The target was a lytic transglycosylase domain-containing protein from Pseudomonadota.

Target sequence: MLKSSMAFKRLARVPLILLLALGGLAKAHADCWASAGERHRIDPLLLLAIAKVESSMNPKAINWNKNGTCDLGLMQINSANFPVLAAQGFDREKLIDACASIEAGAIMLSGFIKKHGYTWTAVGAYNAGSSPSRAAARKAYATKVWNVYREVHMNPEKHRQLLEKWRSMR

Starting nanobody, numbered sequentially along its chain: QVQLQESGGGLVQAGGSLRLSCAVSGISISTYAMYWYRQAPGKQRELVAIIFVFGEIEYADSAKGRFTISRDNTKNTVYLQMDNLKPEDTAVYYCNALRGSRSYWGQGTQVTVSS

A model of the two together, with the target as the first chain:
């Protein structure tokens, strides 16, 4: 029953009715992080840290870029990637869904991992691309993600707060 | 089955050194953050060191300057080099692998530092 899941996080005290509903929804979304991480061999906490940096955990975030593209959803998927993602079953309408955004973000990061290895360079490329001229931008973005990633590993309360914010904004 | 097996503990005189190993099977440590914890009798388990998935390292204050965590992904093994050991380092040392909600623990290895 209680194995390791109890020690580190979760299962905040919530009124009974609210707990059952939130528990079901939280479990479904927690499965999406774990599922995407398993499928792409990416630490789910790294995907969570990217979501925090990209959208502040808001699955409905939309940001319009000067070049006419937009960044959509929890993982801020750039619209230039929609044709590639649509070929994999992720049309634009699905990318505002939190779980679809997580999976799409993992697909994009996986492509950078293939190019750069499983490294902070790949994480930086998620935001800044792979061009040699963008090295400083990659490092700056990777530093932001590292700060969140480190914090959720070292501080269970911060991890829980991010998950609560995510649930409240879905 | 996932198994973490610590080794390298034992009895050592103050000022001495030990190297702990944590051999891992059933998972690849290359995608996990790896931890060393210790627990002295009557004390709470405490963090000693972390090596994160991309190689960043954190130490508890009590370990800084004396202990070195490292990993060898090709051998699926994590190490803790402990130098200048003190009697207050006496504890059971545990290896832990963490990725998301997946957490695996070893059974621990005893380190005893005599004066």
């Amino acid at each position: 029953m209680l194995k390791s899941s109890m020690a580190f996080k979760r299962l905040a005290r919530v009124p009974l009715i609210l707990l059952l509903a939130l528990g079901g929804l939280a479990k479904a979304h927690a499965d999406c992080w774990a599922s995407a991480g398993e499928r792409h061999r990416i630490d789910p906490l790294l995907l969570l840290a990217i979501a925090k940096v990209e959208s502040s955990m808001n699955p409905k975030a939309i940001n319009w870029n000067k070049n006419g593209t937009c960044d959509l959803g929890l993982m801020q998927i750039n619209s230039a990637n929609f044709p590639v993602l649509a070929a994999q079953g992720f049309d634009r309408e699905k990318l505002i869904d939190a779980c679809a955004s997580i999976e799409a973000g993992a697909i994009m990061l996986s492509g950078f991992i293939k190019k750069h290895g499983y490294t902070w360079t790949a994480v930086g490329a998620y935001n800044a691309g792979s061009s040699p001229s963008r090295a400083a931008a990659r490092k700056a973005y990777a530093t932001k993600v590292w700060n969140v990633y480190r914090e959720v590993h070292m501080n269970p309360e911060k991890h829980r707060q991010l998950l609560e914010k995510w649930r409240s904004m879905r | 089955q996932v198994q973490l097996q610590e080794s390298g503990g034992g009895l050592v005189q103050a000022g001495g050194s030990l190297r702990l190993s944590c051999a891992v099977s059933g998972i690849s440590i290359s995608t996990y953050a790896m931890y060393w914890y210790r627990q002295a009798p009557g004390k709470q388990r405490e963090l000693v060191a972390i090596i994160f998935v991309f190689g960043e390292i954190e130490y508890a204050d009590s370990a800084k300057g004396r202990f070195t965590i490292s990993r060898d992904n090709t051998k699926n093994t994590v190490y803790l080099q402990m130098d200048n050991l003190k009697p207050e380092d006496t504890a059971v040392y545990y290896c832990n692998a963490l990725r998301g909600s997946r957490s695996y623990w070893g059974q621990g290895t005893q380190v005893t530092v005599s004066s």

Every structure and binding effect described here was computed, not measured.

## Mutant 1: F52P

The swap F52P, in the binder's CDR2, underperformed badly in silico. F52 had rested against the target's helical residues W146, Y149, R150 and H153, and the mutant could not be placed reliably. Proline removes the aromatic ring and constrains the backbone, either of which may have disrupted the fit.

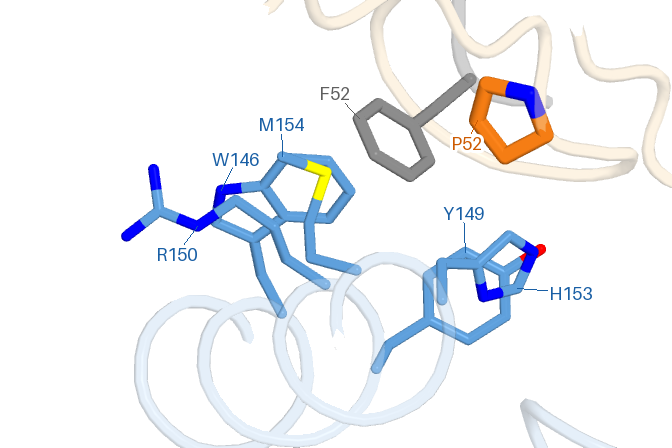
F52P beside W146, Y149, R150 and H153, with the old side chain in gray, the new one in orange and target residues in blue. Each close-up shows one of several predicted models, with close polar atoms joined by dashes; the discussion ignores those that don't recur across predictions.

## Mutant 2: A33H, E58I, G100I

Together, A33H, E58I and G100I were expected to hurt greatly, and no dependable pose emerged. The binder's E58 had formed a salt bridge with target R150, which isoleucine cannot do. A33 had grazed target H153, and G100's backbone had hydrogen-bonded to target D43. Crowding at these small residues was as plausible a cause as the lost charge.

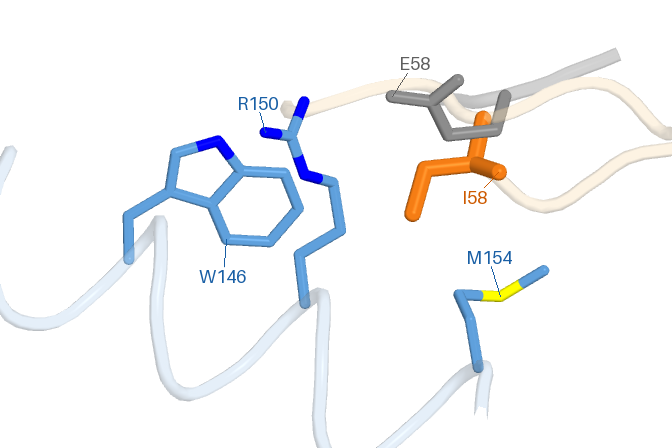
E58I with target residues W146, R150 and M154.

## Mutant 3: S28T

S28T, in CDR1, scored about level with the incumbent and was not kept. Neither serine nor threonine touched the target consistently, which may explain the tolerance. Elsewhere, binder R99 lost its salt bridge to target E38 without an evident penalty.

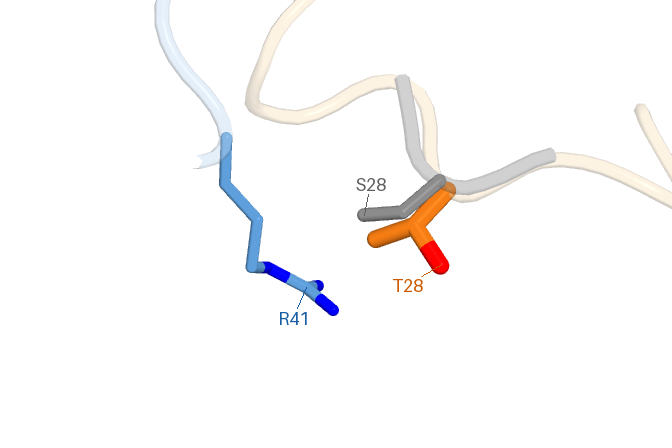
S28T near target R41.

## Mutant 4: F54Y

For F54Y the predicted effect was strongly negative, leaving the pose uncertain. This CDR2 phenylalanine had nestled among the target's L46, Y118, T119 and W120. Tyrosine adds only a hydroxyl, so this largely hydrophobic pocket probably lacked either room or a hydrogen-bonding partner for it.

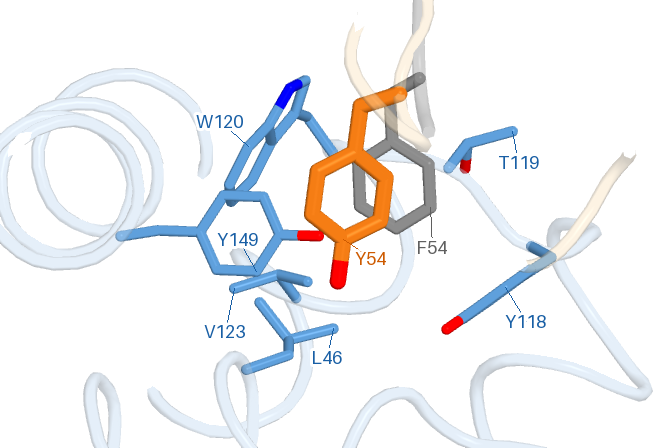
F54Y, overlaid on the earlier design's pose, among target L46, Y118, T119 and W120.

## Mutant 5: S28D, E56P, E58L

The mutant carrying S28D, E56P and E58L was far inferior by the score and had no trustworthy placement. In CDR2, E56 had hydrogen-bonded to target W120 and lain against both W120 and W146. Proline's side chain cannot make that bond, nor can leucine pair with target R150 as E58 had. S28 had no stable contact to lose, but the swaps' effects could not be separated.

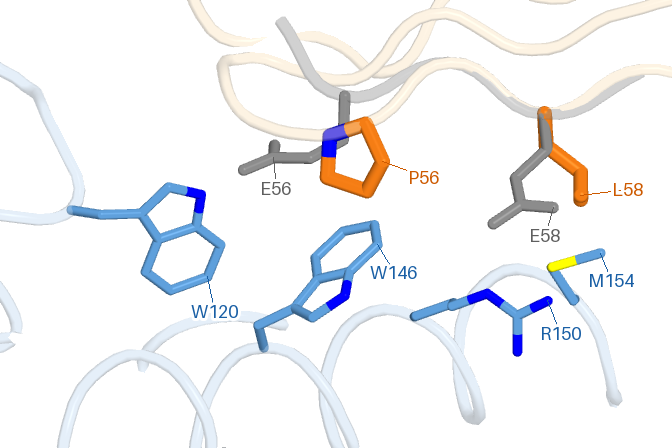
E58L and E56P, overlaid on the earlier design's pose, with target W120, W146, R150 and M154.

## Mutant 6: S30L, I50M, F54I

Combining S30L, I50M and F54I gave what was expected to be a much weaker binder, with an unresolved pose. S30 had only brushed target Y118, while I50 had leaned on target M154. Isoleucine kept position 54 hydrophobic, but its branch next to the backbone may have suited the pocket poorly. The other swaps could also have been responsible.

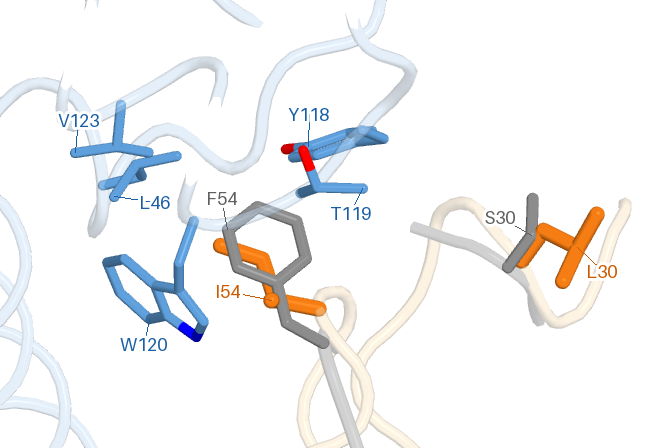
F54I and S30L with target L46, Y118, T119 and W120.

## Mutant 7: T31S, F54H, L98R

With T31S, F54H and L98R, the binder underperformed by a wide margin in silico and could not be positioned with confidence. Serine removed a methyl from T31, which had touched target Y118. Histidine brought polarity to F54's pocket, and arginine put a charge where CDR3's L98 had met target H153. Any of these might have spoiled the packing.

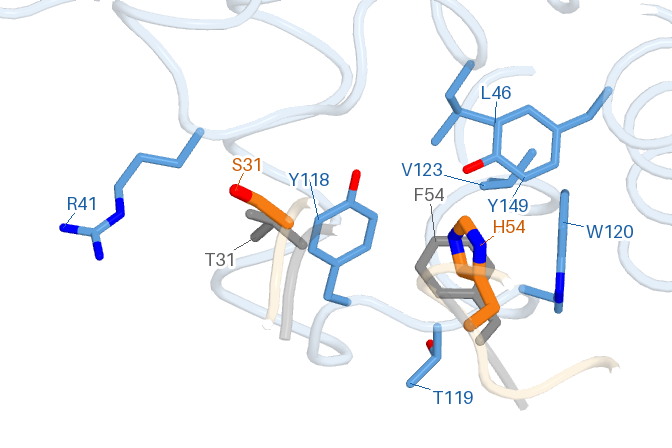
F54H and T31S with target R41, L46, Y118 and W120.

## Mutant 8: I50Y

I50Y, in CDR2, was expected to hurt. Tyrosine still reached target M154, as isoleucine had, but the binder shifted. Its Y35 lost a hydrogen bond to the backbone of target H153, and its G100 lost the bond to target D43. The larger ring seemed to preserve the local contact at the expense of others.

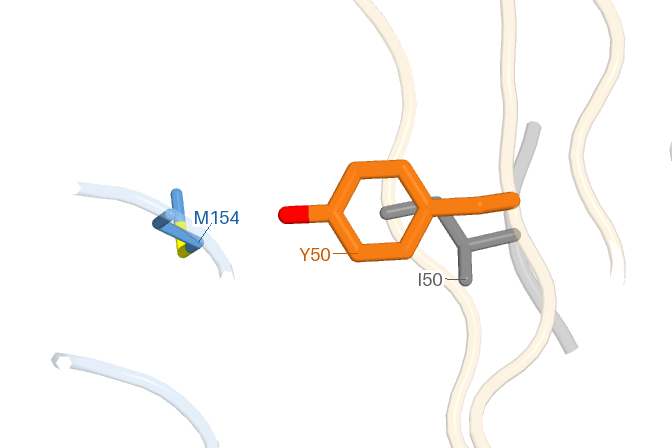
I50Y beside target M154.

## Mutant 9: S30D, Y35D, F52V

The predicted effect of S30D, Y35D and F52V was sharply negative, and no credible pose was found. CDR1's Y35 had hydrogen-bonded to both the side chain and backbone of target H153, a reach aspartate probably could not match. Valine offered the target's W146 and Y149 much less surface than F52 had, and S30D added charge near target Y118. No single cause was isolated.

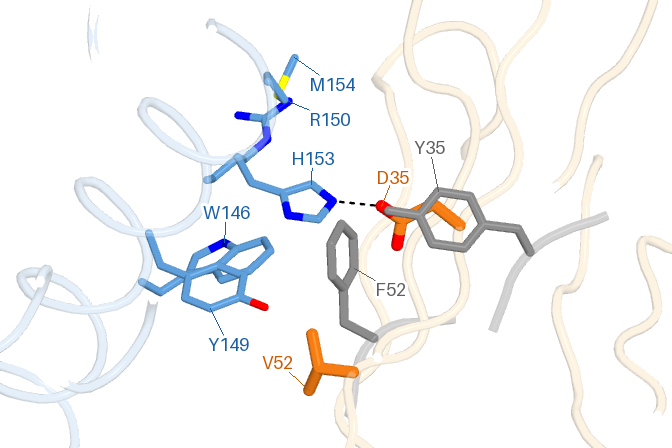
F52V and Y35D with target W146, Y149, R150 and H153.

## Mutant 10: F52Y, F54L, E56N

Made together, F52Y, F54L and E56N outperformed the incumbent in silico, and all were carried forward. Y52 retained the ring's contacts with target W146, Y149 and H153, though not R150. L54 touched the same pocket residues as F54, and N56 preserved the hydrogen bond to target W120 without a negative charge.

Elsewhere, binder T31, V53 and E58 lost their packing against target Y118, Y149 and M154, respectively. The gain may therefore have reflected a better fit rather than added contact, but this mutant alone could not credit any one swap.

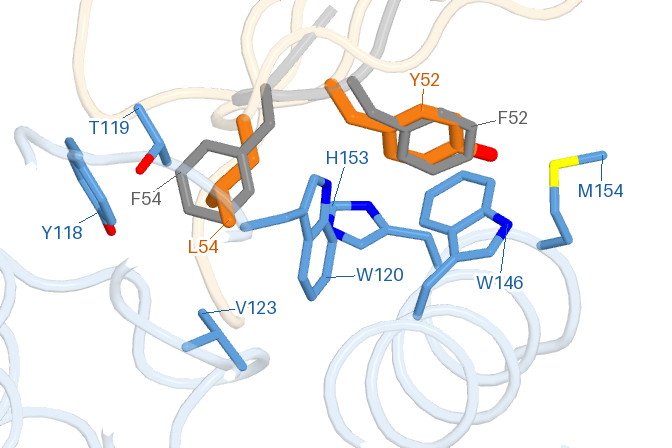
F54L and F52Y with target Y118, W120, W146 and H153.

## Mutant 11: V53A

V53A was expected to be a much stronger binder and became the new incumbent. This CDR2 valine had pressed against the target's loop residues D43 and Y118, whereas alanine touched only Y118. Binder R99 also stopped touching target P44. Trimming the side chain may have relieved crowding beside the charged D43, although the contacts alone did not explain so large a gain.

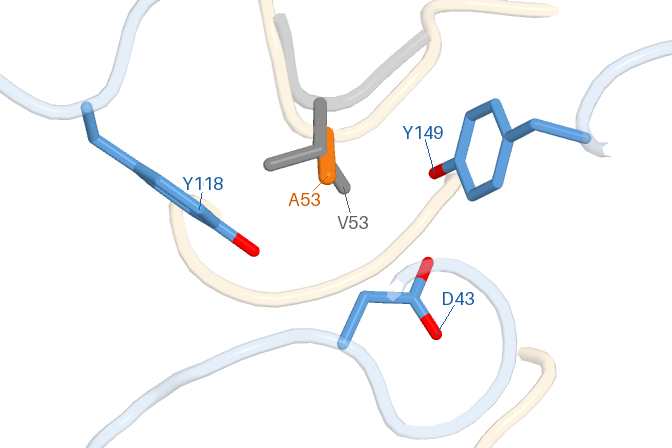
V53A with target D43, Y118 and Y149.

## Mutant 12: A33Y, Y52L, R99H

By the score, A33Y with Y52L and R99H was greatly inferior, and its pose was indeterminate. In the incumbent, Y52 had covered target W146, Y149, R150 and H153, R99 had paired with target E38, and A33 had sat just within reach of target D43 and H153. Losing the ring, losing the reliable positive charge or enlarging A33 could each have contributed.

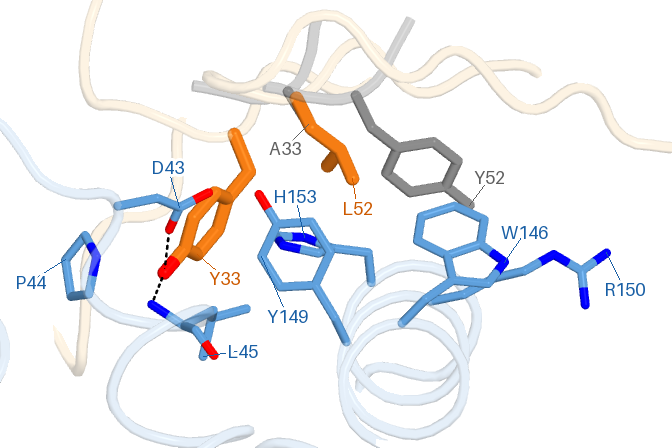
Y52L and A33Y with target D43, W146, Y149 and H153.

## Mutant 13: N56E

The reversion N56E was expected to hurt considerably. Glutamate kept the hydrogen bond to target W120 and the contact with W146, and added packing against W120. Binder G100 even regained its backbone bond to target D43. These contacts did not account for the decline, but a shorter, neutral amide may be easier than a carboxylate to shelter beside tryptophans.

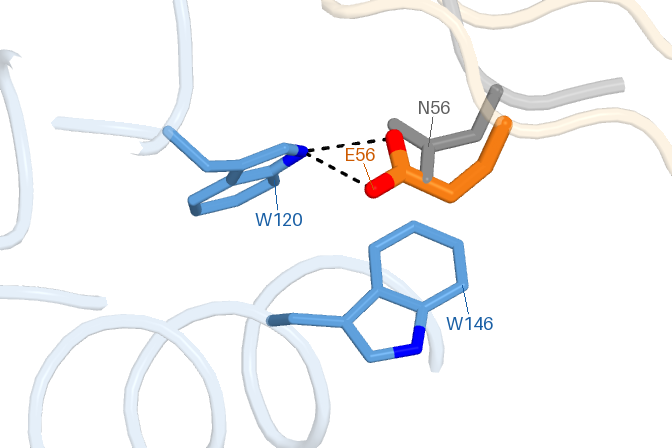
N56E with target W120 and W146.

## Mutant 14: L54F

Reverting the pocket residue with L54F underperformed the incumbent in silico. Phenylalanine kept leucine's partners on the target, L46, Y118, T119 and W120, and also reached V123 and Y149. However, the pose moved, suggesting that the ring gained those contacts by displacing the binder from a more favorable position.

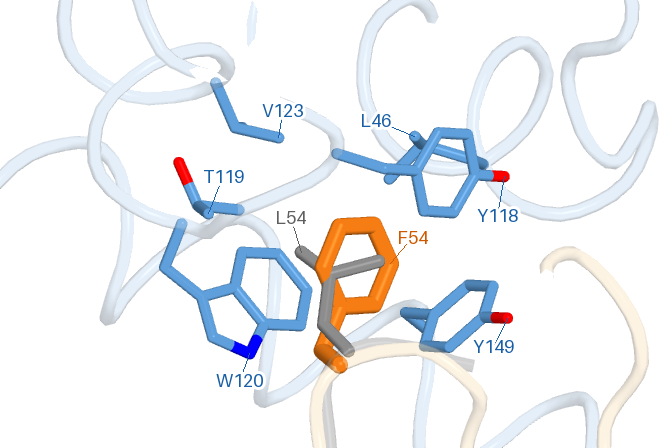
L54F among target L46, Y118, W120, V123 and Y149, with the old binder overlaid on the new pose.

## Mutant 15: Y35E, L54F, E58M

Y35E, L54F and E58M together had a large negative predicted effect. E35 still hydrogen-bonded to target H153, and binder Y52 gained a bond to it too. F54 extended to target V123, and the pose shifted again. M58 touched target R150 and M154 but gave up the salt bridge. Since L54F alone had cost less, the lost bridge or the new charge at position 35 probably deepened the decline.

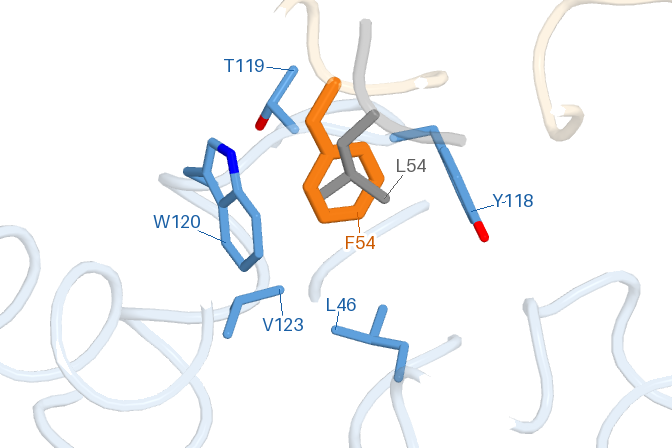
L54F with target L46, Y118, W120 and V123.

## What the predictions favored

The best design was mutant 11, carrying F52Y, V53A, F54L and E56N. It was far superior to the start by the score, with a confidently modelled interface.

Final sequence: QVQLQESGGGLVQAGGSLRLSCAVSGISISTYAMYWYRQAPGKQRELVAIIYALGNIEYADSAKGRFTISRDNTKNTVYLQMDNLKPEDTAVYYCNALRGSRSYWGQGTQVTVSS

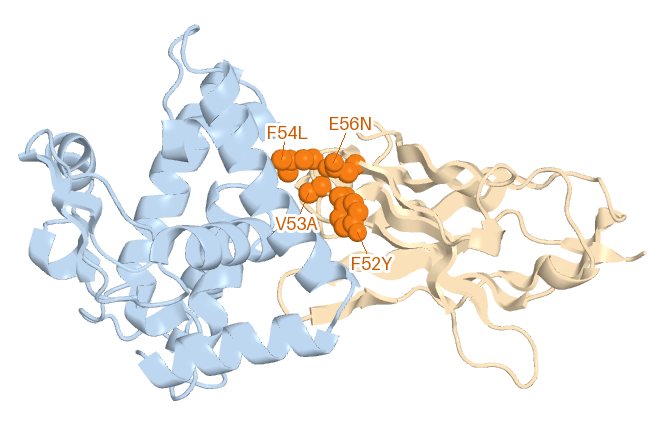
The final complex, with the target in pale blue, the binder in pale orange and side chains that differ from the start as orange spheres.

CDR2 carried the core of the interface. The predictions favored an aromatic ring at binder position 52 against target W146, Y149, R150 and H153, and a small alanine at 53 beside target Y118. They preferred leucine to phenylalanine at 54, in the pocket formed by target L46, Y118, T119 and W120. At 56, they favored neutral asparagine over glutamate for hydrogen bonding to target W120.

Around that core, the final model kept binder Y35 bonded to target H153, along with salt bridges from binder E58 to target R150 and binder R99 to target E38. Retaining these looked prudent, although none was swapped alone. CDR1 also met the target's R41, I42, P44 and Y118, while binder L47 and L98 rested on target M154 and L45.

The predictions argued against proline at 52, tyrosine at 50 or 54, and a return to glutamate at 56. Smaller aliphatic residues at 52 and hydrophobic ones at 58 also fared poorly, but only in combination with other swaps. Overall, the computed results favored side chains that fit their sites over those that simply touched more of the target.